# Reshaping a helical minibinder against the phosphocarrier protein HPr

The target is the phosphocarrier protein HPr from Gammaproteobacteria.

Target sequence: MLSKTVEVRNSTGLHARPAACLVKAAKKFSCKVTLHYEGNDINATSMMNIMRAGIKGGKTVEIRCEGDDENEAIQTLTALFRDRFGEAE

Starting binder: SSEDLRILDEVILPVAQEGLDDEEDLDKFFKIMLKFADVLKRNDEVSEEDADRFIEEHADDGFSDELWDAIVLALMRFLERVRERREAQ

Backbone model:
Amino acid sequence: MLSKTVEVRNSTGLHARPAACLVKAAKKFSCKVTLHYEGNDINATSMMNIMRAGIKGGKTVEIRCEGDDENEAIQTLTALFRDRFGEAE
Amino acid sequence: SSEDLRILDEVILPVAQEGLDDEEDLDKFFKIMLKFADVLKRNDEVSEEDADRFIEEHADDGFSDELWDAIVLALMRFLERVRERREAQ
């Protein structure tokens, strides 16, 4: 298992569009991808799980990847958070 | 189920009124909600996993942020009300 703490840099937080981007990216990997936020584990391949968490801009989350492709997964997903999921703000 | 359809009807309009003011987005929103209503007609129960699958199948990267947020919010409120009804039984 690999893990990395990242900041949600999107000003509007992890709202529907960036959440969908995260889900799409996470589903490309065979490893189990979860987010840990405020004491809860979130299935990163579930749109409803992510949206229910209500993660706002400026918050930090821990990405956890466990499986054969965990190295590629953690690098790709960390880069998405860093790039604000392609949003300018 | 007919109970689930009634719950969806109660959720749709407030969500549209709260989140959408563009006519093209409103049209797309209601068309997507009609497709979700078809899922409800064919199934006795619709789970969180079913909602995740519905979003994956019907959402479009070309949707506006507001449309994305409205669709997801409608599904979240629907699932919440369905859960509340089940627990009250």

Structures and binding effects alike come from computation; nothing here was measured.

## Round 1: D69->F

If D69->F were made in the starting binder, the first template, binding to the target would probably be compromised. D69 lies in the binder's helix 4, where its side chain hydrogen-bonds to the backbone of target A16. With F69 the model settles on no reliable placement, so no replacement contact can be read. A likely reason is that phenylalanine's side chain cannot form that hydrogen bond. The template stays as it was.

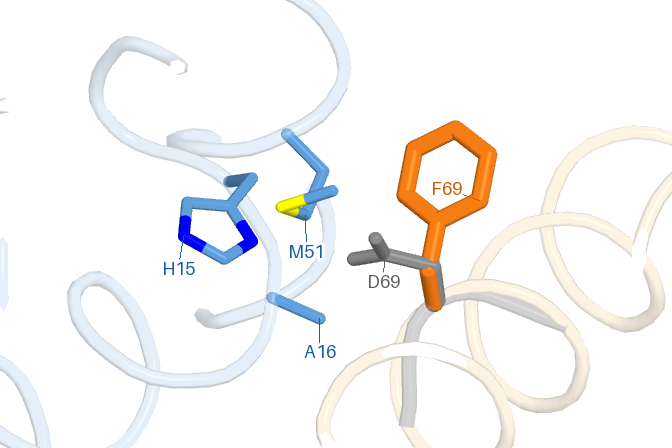
Close-up of D69->F laid onto the earlier design's pose, with the old side chain in gray, the new one in orange and target residues H15, A16 and M51 in blue. Only one of the repeated predictions is pictured each time, with dashes for its possible hydrogen bonds; the discussion ignores those that don't recur across predictions.

## Round 2: I55->L + G62->S

The predicted outcome for I55->L + G62->S, with the template as the point of comparison, is a gain. Binder residue 55, in helix 3, rests against target M47 both before and after, as one greasy side chain replaces another of equal size. Residue 62, in the loop before helix 4, has no steady target contact in either form. The contacts therefore do not explain the gain, and the two effects cannot be separated. Both replacements enter the template.

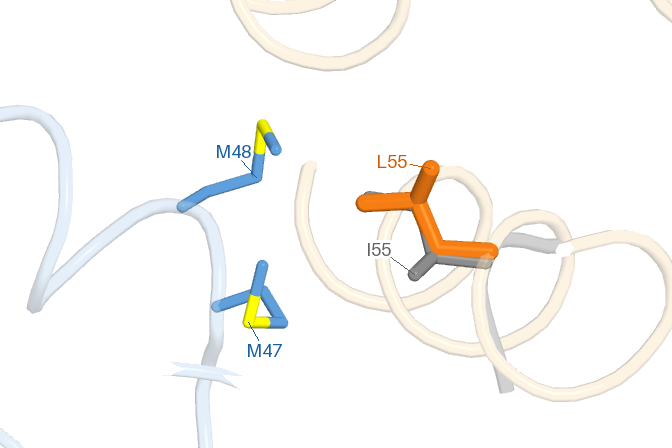
Close-up of I55->L, with target residues M47 and M48 drawn.

## Round 3: D27->R

The predicted outcome of D27->R is a large gain in binding to the target. The replacement stands alone, so the gain belongs to it, yet neither D27 nor R27, in helix 2, steadily touches the target. Elsewhere, binder D69 picks up a hydrogen bond to target H15, while W68 stops packing against target A20. How a distant change of charge brings this about is not shown by the contacts. R27 is carried forward.

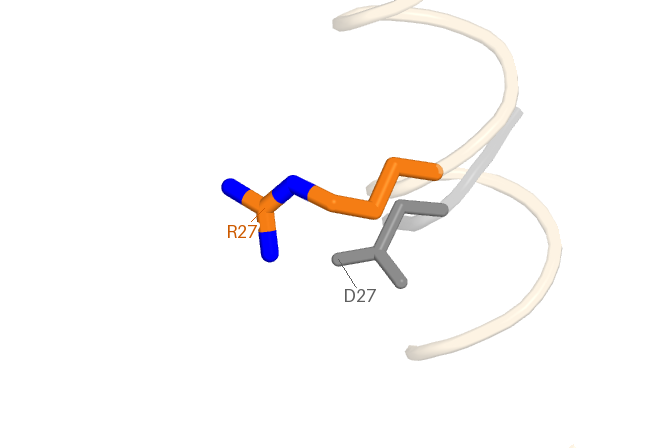
Close-up of D27->R, with no target residue close enough to be drawn.

## Round 4: F63->L + S64->N + V72->A

Once F63->L + S64->N + V72->A is in the sequence, affinity is predicted to be lower. In the loop, residue 63 keeps its backbone hydrogen bond to target R17, and residue 64 only grazes R17 in either form. The clearer change is in helix 4: V72 packs against target A16 and M51, whereas A72 makes only faint contact there. The smaller side chain probably fills the site less well, though the three replacements are not tested apart. None is kept.

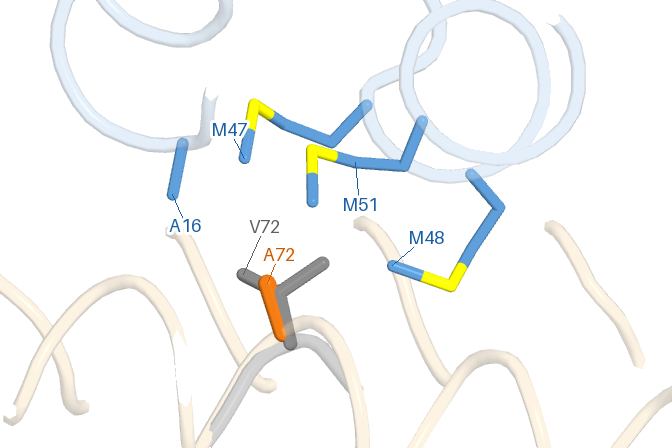
Close-up of V72->A, with target residues A16, M47, M48 and M51 drawn.

## Round 5: A51->L + E56->R + D61->E

Modelled in complex with the target, the A51->L + E56->R + D61->E variant is seemingly a much weaker binder. In helix 3 of the template, A51 sits snugly on target M48 and E56 forms a salt bridge with target K27; D61, in the loop, lies at the fringe of R17. The variant has no dependable pose, so its new contacts are unknown. Arginine at 56 would set positive charge near K27, a plausible contributor among three. The template is unchanged.

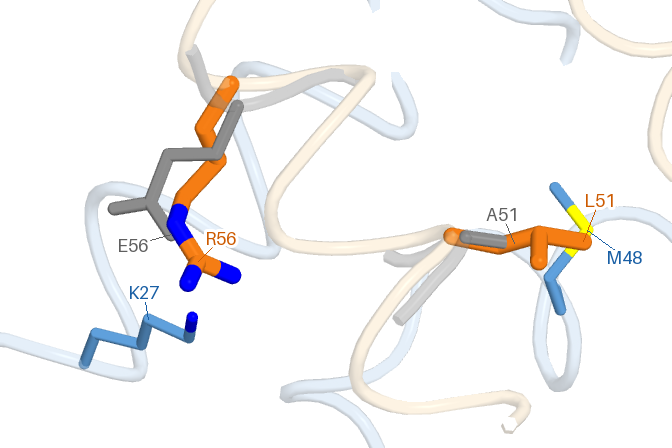
Close-up of E56->R and A51->L laid onto the earlier design's pose, with target residues K27 and M48 drawn.

## Round 6: D9->G + E18->D + D69->N

If D9->G + E18->D + D69->N were made, binding of this binder to the target would probably be badly compromised. Residues 9 and 18, in helix 1, have no steady target contact before or after. At 69, asparagine keeps the side-chain hydrogen bond to the backbone of target A16 but loses the one to H15, and binder D65 also stops packing on H15. Losing aspartate's negative charge may contribute, but the helix 1 changes cannot be excluded. All three are dropped.

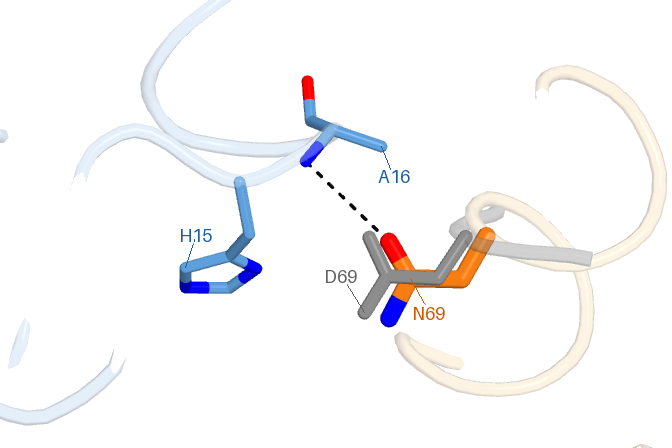
Close-up of D69->N, with target residues H15 and A16 drawn.

## Round 7: A51->I + D52->E + V72->I

The predicted outcome for A51->I + D52->E + V72->I, set against the template, is a heavy loss. A51 packs on target M48, and V72 on A16 and M51. Between them in importance of contact, D52 does the most: it hydrogen-bonds to target S46 and, through its side chain, to the backbone of M47 and M48. All three replacements are larger than what they replace, and the model finds no trustworthy pose. Crowding is a reasonable inference, with no single culprit identified. The template stands.

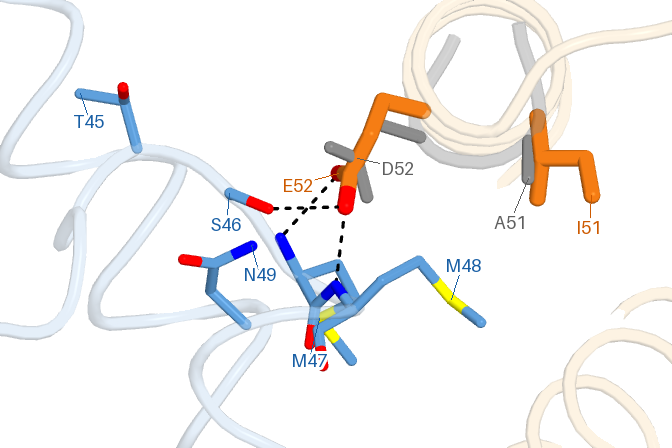
Close-up of D52->E and A51->I, with target residues T45, S46, M47, M48 and N49 drawn.

## Round 8: F63->Y + D69->N

The predicted outcome of F63->Y + D69->N is a loss of binding to the target. Y63 retains the loop's backbone hydrogen bond to target R17, just as F63 did. N69 again holds the backbone of A16 but gives up H15, and D65 again loses its packing on H15. The weakened contact with H15 may account for the loss, although the pair is not split. Neither replacement is kept.

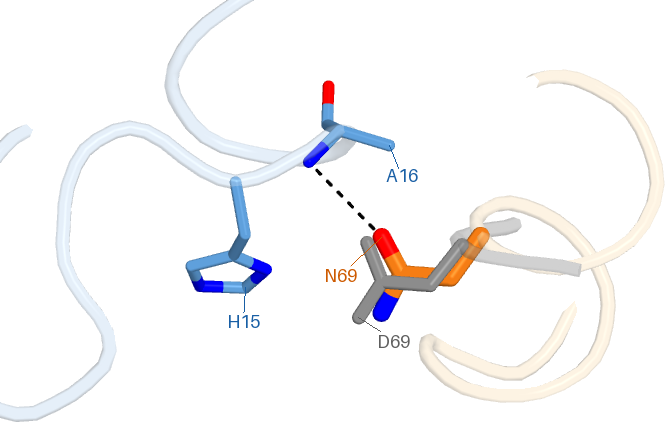
Close-up of D69->N, with target residues H15 and A16 drawn.

## Round 9: L26->K + E48->D + M76->L

Once L26->K + E48->D + M76->L is in the sequence, affinity is predicted to be higher. Residue 26, in helix 2, touches nothing on the target. In helix 3, D48 preserves all that E48 did: packing on target M48, a hydrogen bond to N49 and a salt bridge with R52. In helix 4, M76 packs on M48 and M51, while L76 packs on M51 and R52. These modest shifts do not show which replacement matters. All three join the template.

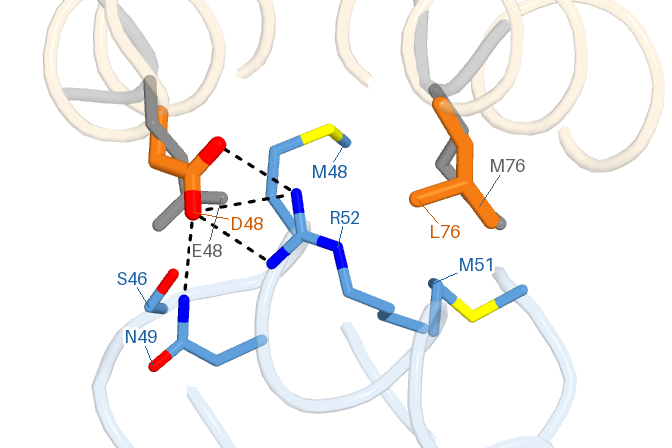
Close-up of E48->D and M76->L, with target residues S46, M48, N49, M51 and R52 drawn.

## Round 10: D52->E

Modelled in complex with the target, the D52->E variant is seemingly a far weaker binder. Here the replacement is alone, so the loss is its own. E52 still hydrogen-bonds to target S46 and to the backbone of M47 and M48. Its neighbors in helix 3 suffer instead: D48 loses its hydrogen bond to N49, A51 its packing on M48, and L55 its packing on M47. Glutamate has the same charge but a longer side chain, which probably fits this tight spot poorly. D52 stays.

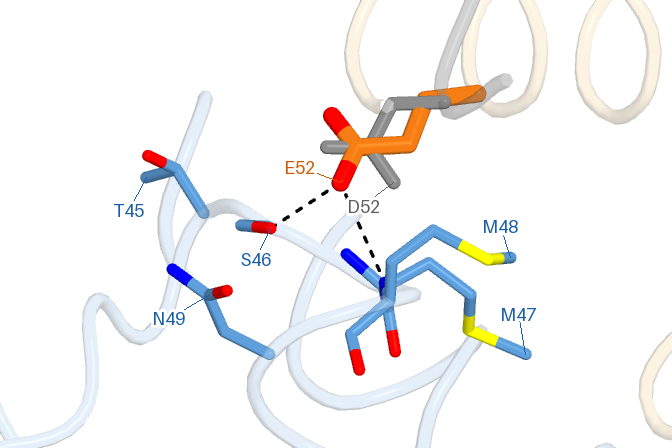
Close-up of D52->E, with target residues T45, S46, M47, M48 and N49 drawn.

## Round 11: D52->W + L76->F

If D52->W + L76->F were made, binding to the target would probably be severely compromised. D52 supplies the hydrogen bonds to S46 and to the backbone of M47 and M48, while L76 packs on target M51 and R52. No reliable pose emerges for the variant. Tryptophan is bulky and lacks aspartate's negative charge, so it is a poor stand-in, though the share due to F76 is unknown. The template is unaltered.

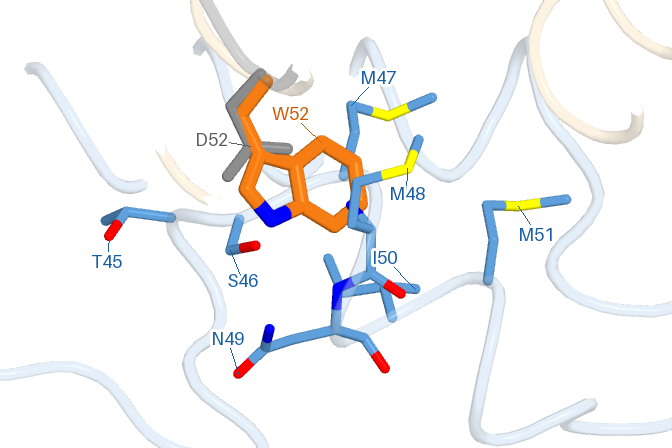
Close-up of D52->W laid onto the earlier design's pose, with target residues T45, S46, M47, M48, N49, I50 and M51 drawn.

## Round 12: W68->Q + D69->N + L79->I

The predicted outcome for W68->Q + D69->N + L79->I, compared with the template, is a wash. All three sit in helix 4. W68 packs on target A16, while Q68 only brushes A16 and R17; N69 loses its contacts with H15; I79 packs on M48 as L79 did. Elsewhere, binder D61 gains a backbone hydrogen bond to R17, and E80 a salt bridge with R52. Gains and losses may cancel. The template is retained.

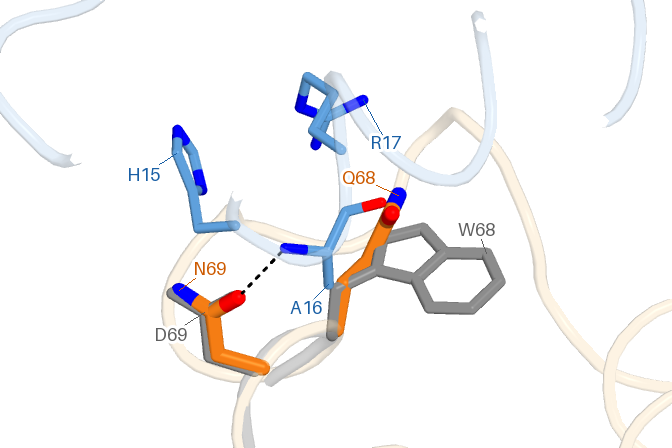
Close-up of D69->N and W68->Q, with target residues H15, A16 and R17 drawn.

## Round 13: E56->K + D65->N + L76->I

The predicted outcome of E56->K + D65->N + L76->I is a loss of binding to the target. K56 puts positive charge beside target K27, where E56 had a salt bridge. In helix 4, N65 still packs on H15 but exchanges its salt bridge with R17 for a hydrogen bond, and I76 contacts M48 and M51 rather than M51 and R52. Lost charge pairing is a likely factor, not an isolated one. None is adopted.

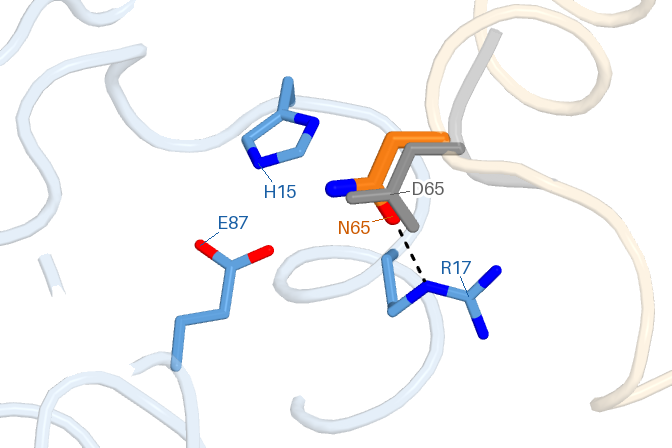
Close-up of D65->N, with target residues H15, R17 and E87 drawn.

## Round 14: R83->A

Once R83->A is in the sequence, affinity is predicted to be essentially unchanged. Residue 83, near the end of helix 4, has no steady target contact in the template, and alanine has none either. Removing a side chain that does no visible work at the interface would be expected to cost little. R83 remains in the template.

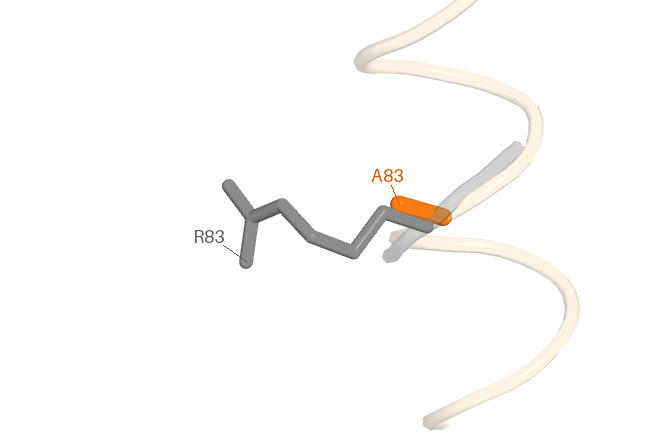
Close-up of R83->A, with no target residue close enough to be drawn.

## Round 15: W68->D + V72->F + L75->M

Modelled in complex with the target, the W68->D + V72->F + L75->M variant is seemingly a much weaker binder. D68 forms a salt bridge with target R17, and F72 keeps V72's contacts with A16 and M51 while adding M47. Against that, M75 loses L75's packing on M48, D65 leaves H15, and D69 loses its hydrogen bonds to H15 and the A16 backbone. The new contacts probably do not repay those losses. The template holds.

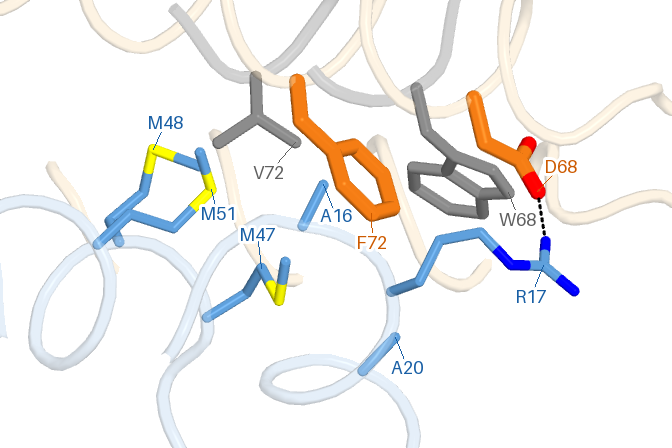
Close-up of V72->F and W68->D, with target residues A16, R17, A20, M47, M48 and M51 drawn.

## Round 16: A59->L + F63->Y + W68->Q

If A59->L + F63->Y + W68->Q were made, binding of this binder to the target would probably be improved. L59, in the loop, lightly meets target M47, which A59 did not reach. Y63 keeps the backbone hydrogen bond to R17. Q68 trades W68's packing on A16 for slight contact with A16 and R17, and D61 gains a backbone hydrogen bond to R17. That added bond may help, but the three replacements are not separated. All are carried forward.

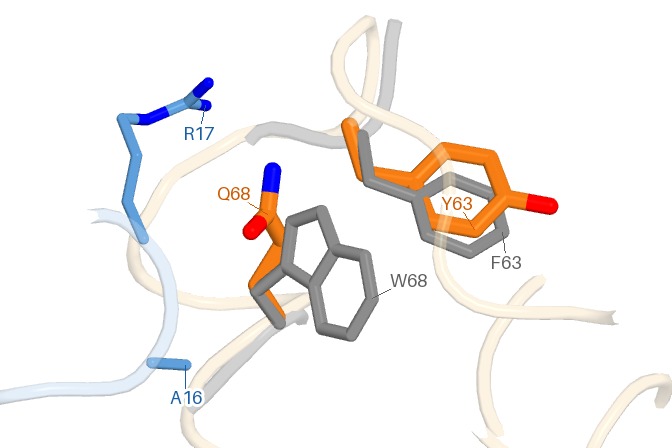
Close-up of W68->Q and F63->Y, with target residues A16 and R17 drawn.

## The final binder

The round 16 design is the best overall, and its predicted binding is far better than that of the starting binder. It carries L26->K, D27->R, E48->D, I55->L, A59->L, G62->S, F63->Y, W68->Q and M76->L.

Final binder: SSEDLRILDEVILPVAQEGLDDEEDKRKFFKIMLKFADVLKRNDEVSDEDADRFLEEHLDDSYSDELQDAIVLALLRFLERVRERREAQ

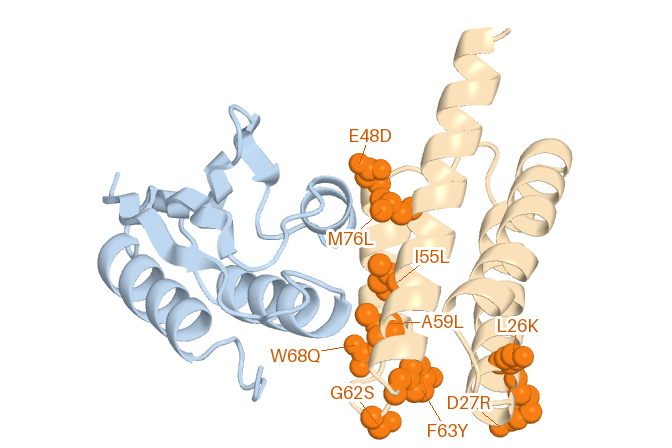
The whole final complex, with the target in pale blue, the binder in pale orange and the side chains that differ from the start as orange spheres.

## What this target wants from a binder

The predictions favor a compact, acidic helix 3. Position 52 calls for aspartate, which bonds to target S46 and the backbone of M47 and M48; even glutamate, tested alone, is costly. Position 51 seems to want a small residue against M48, since leucine and isoleucine appear only in failing groups. A negative charge at 56 suits K27, while the positive replacements come with losses, again in company. At 48, either acid can reach N49 and R52.

In helix 4, aspartate at 69 is favored for H15 and the A16 backbone. Phenylalanine alone is worse there; asparagine loses H15, with results from neutral to poor in mixed company. Aspartate at 65 pairs with R17. Valine at 72 and leucines at 75, 76 and 79 supply greasy contact with the target's methionines, though isoleucine at 79 sits in a neutral group. Position 68 tolerates glutamine, and R83 looks dispensable.

Finally, the gain from arginine at 27 is a reminder that a residue touching nothing on the target can still matter in the predictions, even when the contacts do not say why.